User: The target is the UPF0225 protein YchJ from Nitrosophilus labii, or possibly one domain of it: MAPDALTLMKSRYCAYATGKVHYIIKTTHPDNSDYTEDTKRWKEDIALFCKNTDFLKLTVLQFIDGKEEAYVTFSAILSSGELKEKSRFLKKDGKWLYVDGEFN

The starting design is an 88-residue minibinder: MIEELREELRFFLAFARDYRAYYEAYGLEEIYEILDDIVIEALSDPDISEARLRSIVDALEVLFEDTPPDEWEALRDGPEELYRPRRR

This is the structural model for those sequences.
């Protein structure tokens, strides 16, 4: 499992870029608004996004580390356009998980 | 060039297979199992686009950019520009 939220964020970026849908779901915190126990639709939505998107460049703008809560701000240049996000991560049972993001 | 991107993927495959304990020390054990699959699928697809290969290579480079140079040099036999920026 990832040692900090920055490493987790980078691993999820790689998972999106390569279409590793199960990894995205596994690393998502239960407080995420997309979280569901019936993962069929969720998996299909992630897979479609990965299929239709090229991941061109990732720039990490800020990493605010913490013991139980952390934030990573990044800019990703996608084939669909630029995505800027301040992502929030929480630690659950010793594992960092993605919770939500603010888009700027 | 597409063949240069394929060479970089072969580098990642060799690294992942030879350095599993290293991945575990950097907290990457959960992605280790998919790295082999990612690279083999990409290298086995004769119709894969250059843009798709660039996306995969760039994502892997981001993930491993802080890997210590000594481990990368142990795997490096090609041009140095194909390896991580922190190489000598």
């Amino acid at each position: 499992m990832a040692p900090d939220a920055l490493t987790l964020m980078k691993s999820r970026y790689c998972a999106y870029a390569t279409g590793k849908v199960h990894y995205i779901i596994k690393t998502t915190h239960p407080d995420n608004s997309d979280y569901t126990e019936d993962t069929k639709r969720w998996k299909e939505d992630i897979a479609l996004f990965c299929k239709n998107t090229d991941f061109l460049k990732l720039t990490v703008l800020q990493f605010i580390d913490g013991k139980e809560e952390a934030y990573v701000t990044f800019s990703a240049i996608l084939s669909s356009g630029e995505l800027k996000e301040k992502s929030r991560f929480l630690k659950k049972d010793g594992k960092w998980l993605y919770v939500d993001g603010e888009f700027n | 060039m597409i063949e240069e991107l394929r060479e970089e993927l072969r580098f990642f495959l060799a690294f992942a297979r030879d350095y599993r304990a290293y991945y575990e020390a950097y907290g990457l054990e959960e992605i280790y199992e998919i790295l082999d699959d990612i690279v083999i699928e990409a290298l086995s697809d004769p119709d894969i686009s250059e843009a798709r290969l660039r996306s995969i290579v760039d994502a892997l480079e981001v993930l491993f950019e802080d890997t210590p140079p000594d481990e990368w040099e142990a795997l490096r036999d090609g041009p140095e520009e194909l390896y991580r920026p922190r190489r000598r």

Which part of the target is in play?

Expert: A mostly helical surface including Lys10, Ser11, Tyr13, Cys14, Ala15, Thr18, Tyr23 and Lys26, bordered by loop residues such as Pro3, Lys20 and Asp54. All structures and outcomes here come from computer prediction, not from an assay. Each trial is compared with the template, the best design so far. That is initially the starting design, which the prediction cannot place reliably on the target.

User: What happens if the binder's Gly27 goes to Ser and Glu41 to Gln?

Expert: The predicted effect is negative. A loop glycine gains a side chain and helix 2 loses a charge, but the binder still has no dependable position, so contacts offer no explanation.

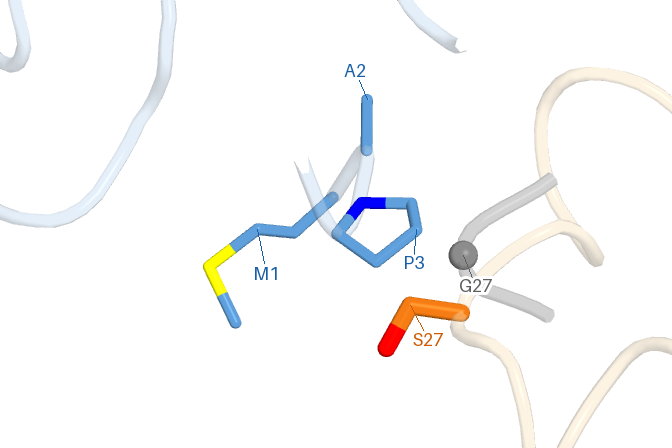
Gly27 to Ser near target Met1, Ala2 and Pro3, with the old side chain gray, the new one orange and target residues blue. Dashes in these pictures mark polar contacts in a single prediction; the text counts only contacts that most of the models share.

User: And Arg52 to Tyr, Ala59 to Val and Asp66 to Asn?

Expert: Predicted binding is reduced. Two substitutions lie in helix 3 and the last in a loop, and placement remains uncertain.

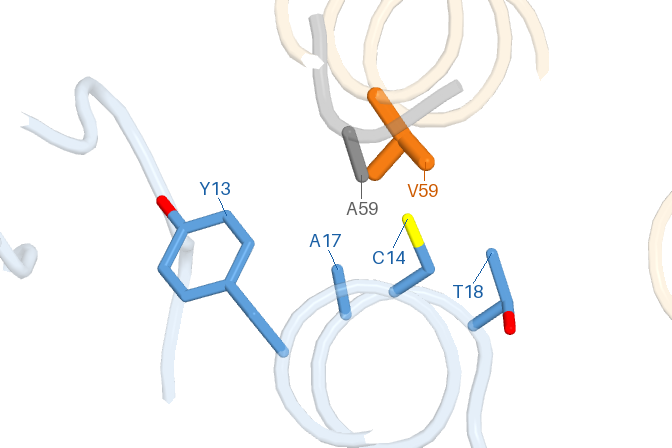
Ala59 to Val, with target Tyr13, Cys14, Ala17 and Thr18.

User: How about Ile31 to Asn with Arg52 to Trp?

Expert: The pair is computed to be unfavorable. Helix 2 turns more polar and helix 3 gains a bulky ring, without a clear binding mode emerging.

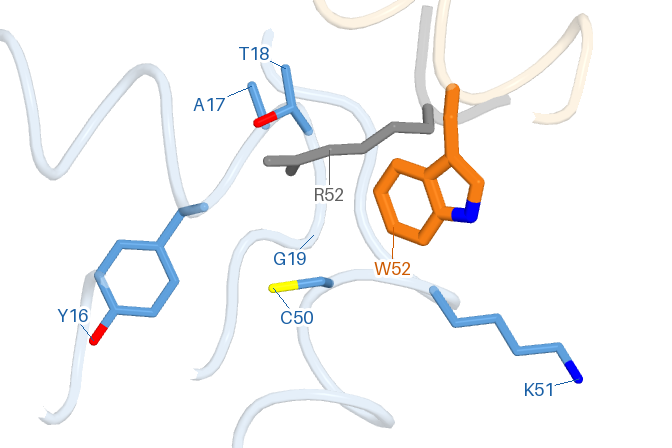
Arg52 to Trp near target Tyr16, Ala17 and Thr18, with the old binder overlaid on the new pose.

User: Leu63 to Tyr alone?

Expert: The modelled interaction gets weaker. This puts a larger, partly polar side chain on helix 3, but there are no trustworthy contacts to interpret.

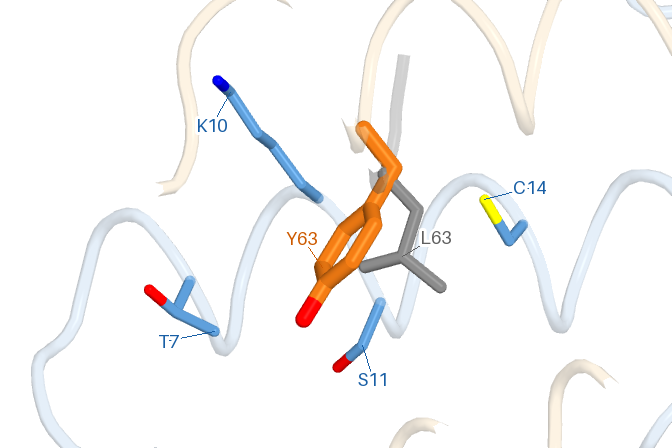
Leu63 to Tyr, with target Thr7, Lys10, Ser11 and Cys14.

User: What about Glu30 to Met, Asp37 to Tyr and Asp66 to Ser?

Expert: The predicted effect is negative. Removing these acids from helix 2 and a loop leaves the binder unsettled, and the starting design remains the template.

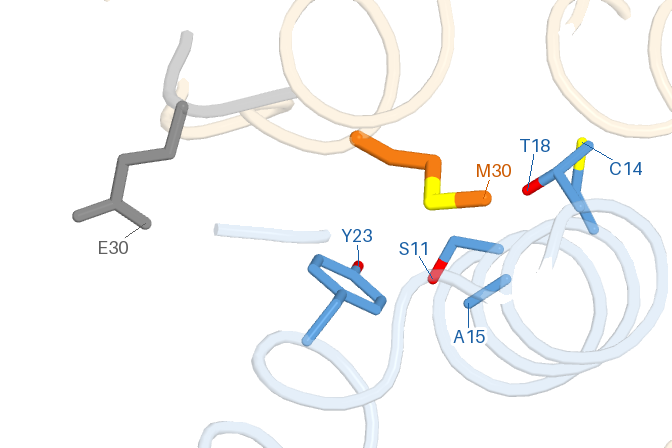
Glu30 to Met near target Ser11, Ala15 and Tyr23, with the old binder superimposed on the new pose.

User: What does Ile34 to Leu do?

Expert: Predicted binding is greatly improved, and this becomes the template. The binder now takes a defined position, with Leu34 in helix 2 nestled against the target's Ser11, Ala15, Tyr23 and Lys20. Leucine and isoleucine are isomers, so shape is the likely cause: leucine branches farther from the backbone, which may fit this patch better and also suits a helix.

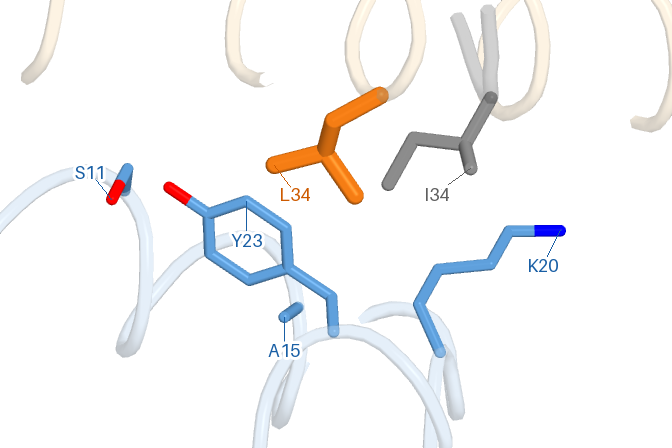
Ile34 to Leu, with target Ser11, Ala15, Lys20 and Tyr23.

User: Next, Pro68 to Tyr?

Expert: Predicted binding is essentially unchanged, so proline stays. Neither residue keeps hold of the target from this loop. Elsewhere, binder Asp66 gains contact with target Lys10, while binder Glu30 loses its packing against target Lys26.

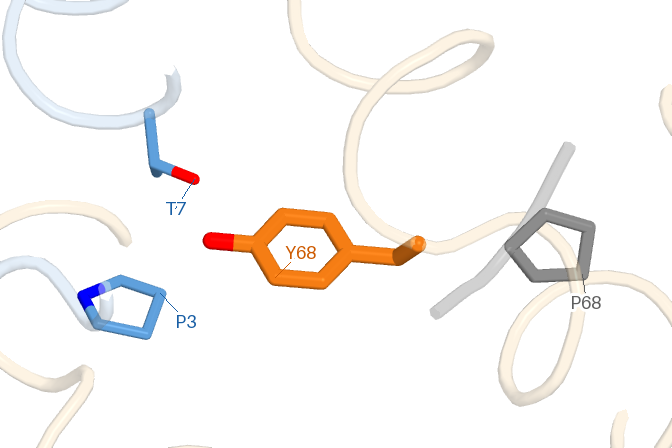
Pro68 to Tyr, with target Pro3 and Thr7.

User: Met1 to Ser, Glu41 to Asp and Arg86 to Val?

Expert: The combination is computed to be favorable, and all three enter the template. Binder positions 1 and 86 lie in loops without lasting target contacts. In helix 2, Asp41 keeps the salt bridge that glutamate makes to target Lys20. The shorter acid might hold it more snugly, but the contacts do not reveal which substitution helps.

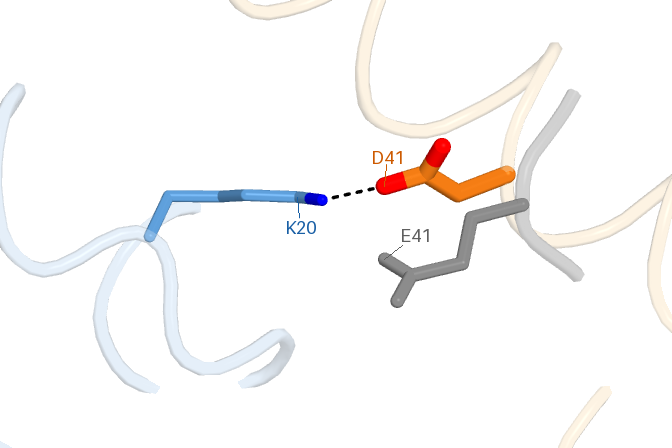
Glu41 to Asp, with target Lys20.

User: Glu30 to Ala, Ile38 to Glu and Glu65 to Arg?

Expert: The modelled interaction gets much weaker. The binder shifts, and Ala30 cannot make glutamate's salt bridge to target Lys95. Ile38 covers the target's Cys14, Thr18 and Lys20, whereas Glu38 only pairs with Lys20, and binder Asp37 loses its own bridge to that lysine. Arg65 gives up a faint contact with target Lys10. New salt bridges form elsewhere but apparently do not compensate, and no single substitution can be blamed.

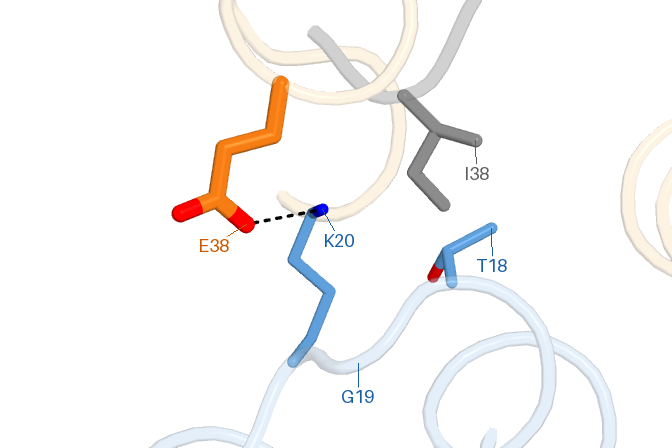
Ile38 to Glu near target Thr18, Gly19 and Lys20, with the old binder overlaid on the new pose.

User: Tyr26 to Phe, Leu34 to Glu and Asp66 to Glu?

Expert: The predicted effect is strongly negative. The binder no longer has a reliable position. In the template, Tyr26 in helix 1 rests on target Met1, and Asp66 forms a salt bridge with target Lys10. Those two substitutions are conservative, so the main suspect is the charge replacing Leu34 in a largely nonpolar patch, though it is not tested alone.

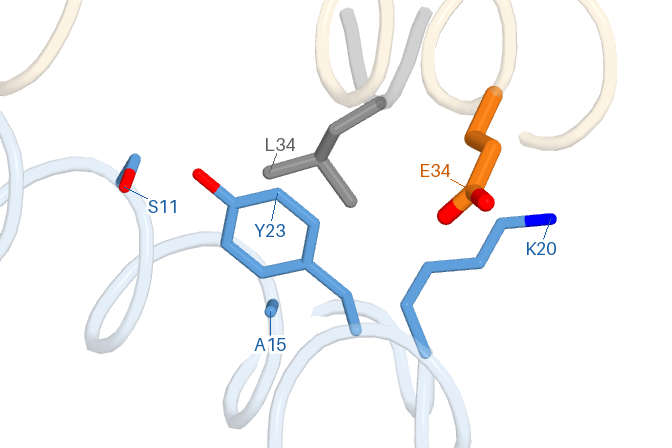
Leu34 to Glu, with target Ser11, Ala15, Lys20 and Tyr23.

User: Ala16 to Ile, Glu30 to Asp and Leu60 to Ile?

Expert: Predicted binding is improved, and the template takes all three. The binder repositions, with Asp30 touching target Met1 and pairing with target Lys26 instead of Lys95. Binder Val62 also settles against target Tyr13, although some other contacts disappear. Ile16 stays off the interface, and Ile60, like leucine, only grazes target Cys14. The new salt bridge is a plausible contributor, but the credit belongs to the set.

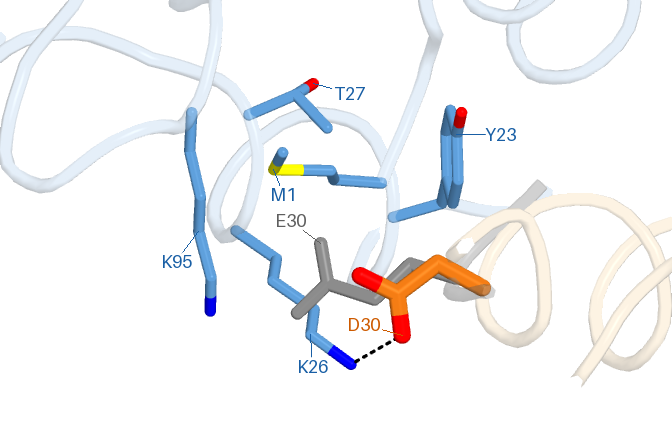
Glu30 to Asp, with target Met1, Tyr23, Lys26 and Lys95.

User: Leu34 to Trp with Pro85 to Ser?

Expert: This is computed to be highly unfavorable. Trp34 keeps the target's Ala15, Lys20 and Tyr23 but exchanges Ser11 for Cys14. The binder moves, and its Leu28, Ile31 and Asp37 lose contacts, suggesting that the ring is too bulky for leucine's place. Ser85 also drops proline's light touch on target Leu6, Thr7 and Lys10, which may contribute.

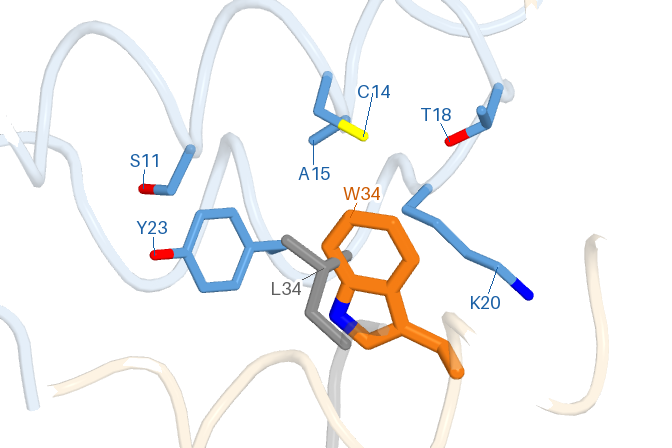
Leu34 to Trp, with target Ser11, Cys14, Ala15, Lys20 and Tyr23.

User: Glu29 to Leu, Ile38 to Val and Ile56 to Ala?

Expert: The predicted effect is about neutral, and the template stands. Val38 preserves the packing on target Thr18 and Lys20, while Ala56 hardly reaches Thr18 and Leu29 loses a marginal contact with target Met1. Binder Arg52 moves its hydrogen bonding from the backbone of target Ala17 to that of Cys50, Lys51 and Thr53, possibly offsetting the losses.

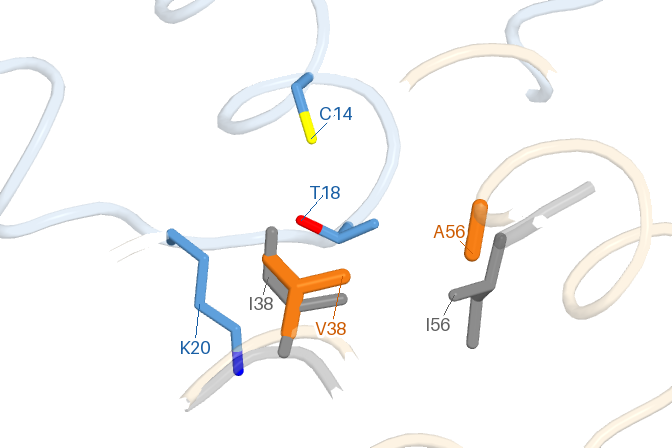
Ile38 to Val and Ile56 to Ala, with target Cys14, Thr18 and Lys20.

User: Asp30 to Tyr by itself?

Expert: Predicted binding is reduced. Tyr30 lies against target Tyr23, but the salt bridge to Lys26 and the contact with Met1 vanish, and the binder shifts. A small acid seems to suit this lysine-bearing edge better than an aromatic ring.

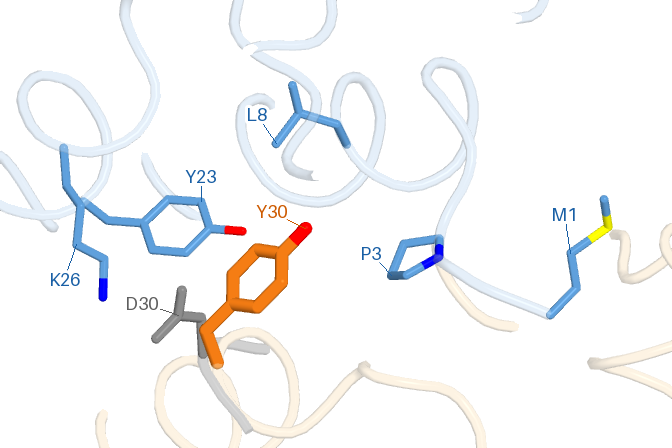
Asp30 to Tyr, with target Met1, Tyr23 and Lys26.

User: Leu28 to Phe and Asp58 to Glu?

Expert: The modelled interaction gets weaker. Phe28 in helix 2 sits on target Pro3 just as leucine does, and Glu58 in helix 3 merely brushes target Leu56. Binder Val62 leaves target Tyr13 as Ala59 meets it, but the contacts do not clearly explain the decline.

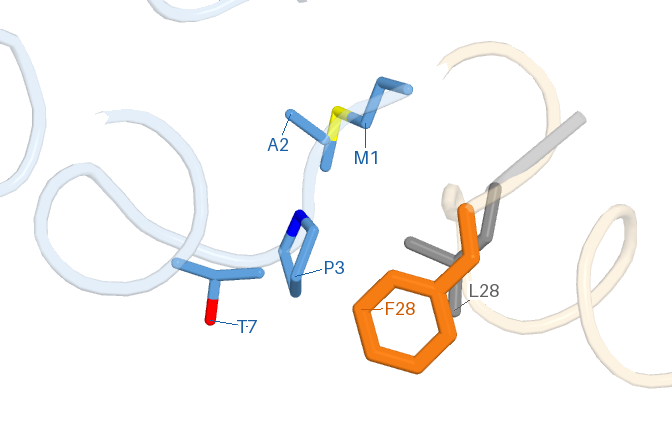
Leu28 to Phe, with target Met1, Ala2, Pro3 and Thr7.

User: Ser55 to Arg and Pro69 to Ser?

Expert: The predicted effect is positive, and both join the template. Ser55 in helix 3 has no stable partner, whereas the long, positive Arg55 reaches target Asp54, packing against it and forming a salt bridge. Ser69, in a loop, only skims target Asp4, so arginine is the likelier source of the gain.

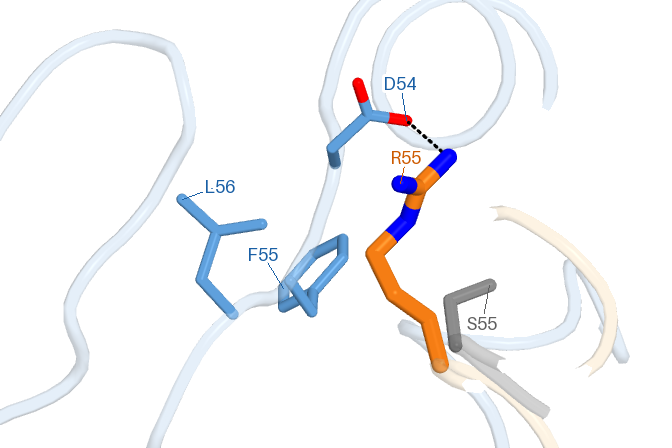
Ser55 to Arg, with target Asp54, Phe55 and Leu56.

User: Leu5 to Tyr, Leu28 to Met and Pro68 to Tyr?

Expert: Predicted binding is more or less unchanged, so none is kept. Tyr5 in helix 1 stays clear of the target, and Met28 retains the contact with target Pro3. Tyr68 now lies against target Leu6 and Phe63, where proline only grazes Asp4, yet the added packing brings no net gain.

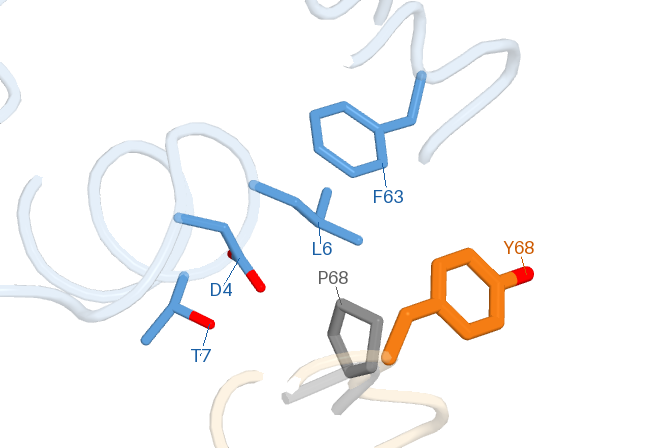
Pro68 to Tyr, with target Asp4, Leu6, Thr7 and Phe63.

User: Which design is best overall?

Expert: The template completed by Arg55 and Ser69, which also carries Ser1, Ile16, Asp30, Leu34, Asp41, Ile60 and Val86. Its interface is confidently modelled, and predicted binding is greatly improved over the start. Its sequence is: SIEELREELRFFLAFIRDYRAYYEAYGLEDIYELLDDIVIDALSDPDISEARLRRIVDAIEVLFEDTPSDEWEALRDGPEELYRPVRR

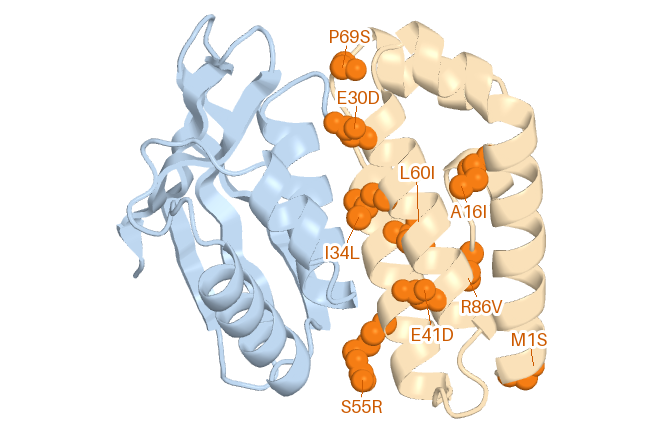
The whole final complex, with the target pale blue, the binder pale orange and side chains that differ from the start as orange spheres.

User: So what does this target want from a binder?

Expert: The predictions favor two helices presenting aliphatic side chains, edged with matching charges. Leucine at binder position 34 has the clearest support, fitting among target Ser11, Ala15, Lys20 and Tyr23. Around it, binder Leu28 and Ile31 cover target Pro3, Ile38 and Ile56 cover Thr18, and Ala59, Val62 and Leu63 line the stretch from Lys10 to Cys14.

At the edges, the models favor binder aspartates at 30 for target Lys26 and at 37 and 41 for Lys20. They also place Arg55 against target Asp54 and Arg52 against the backbone of Ala17, though most of these positions are never tested alone.

The predictions argue against isoleucine at binder position 34 and tyrosine at 30. Less certainly, since other substitutions accompany them, they also disfavor a charge or large ring at 34 and an acid in place of the nonpolar side chain at 38.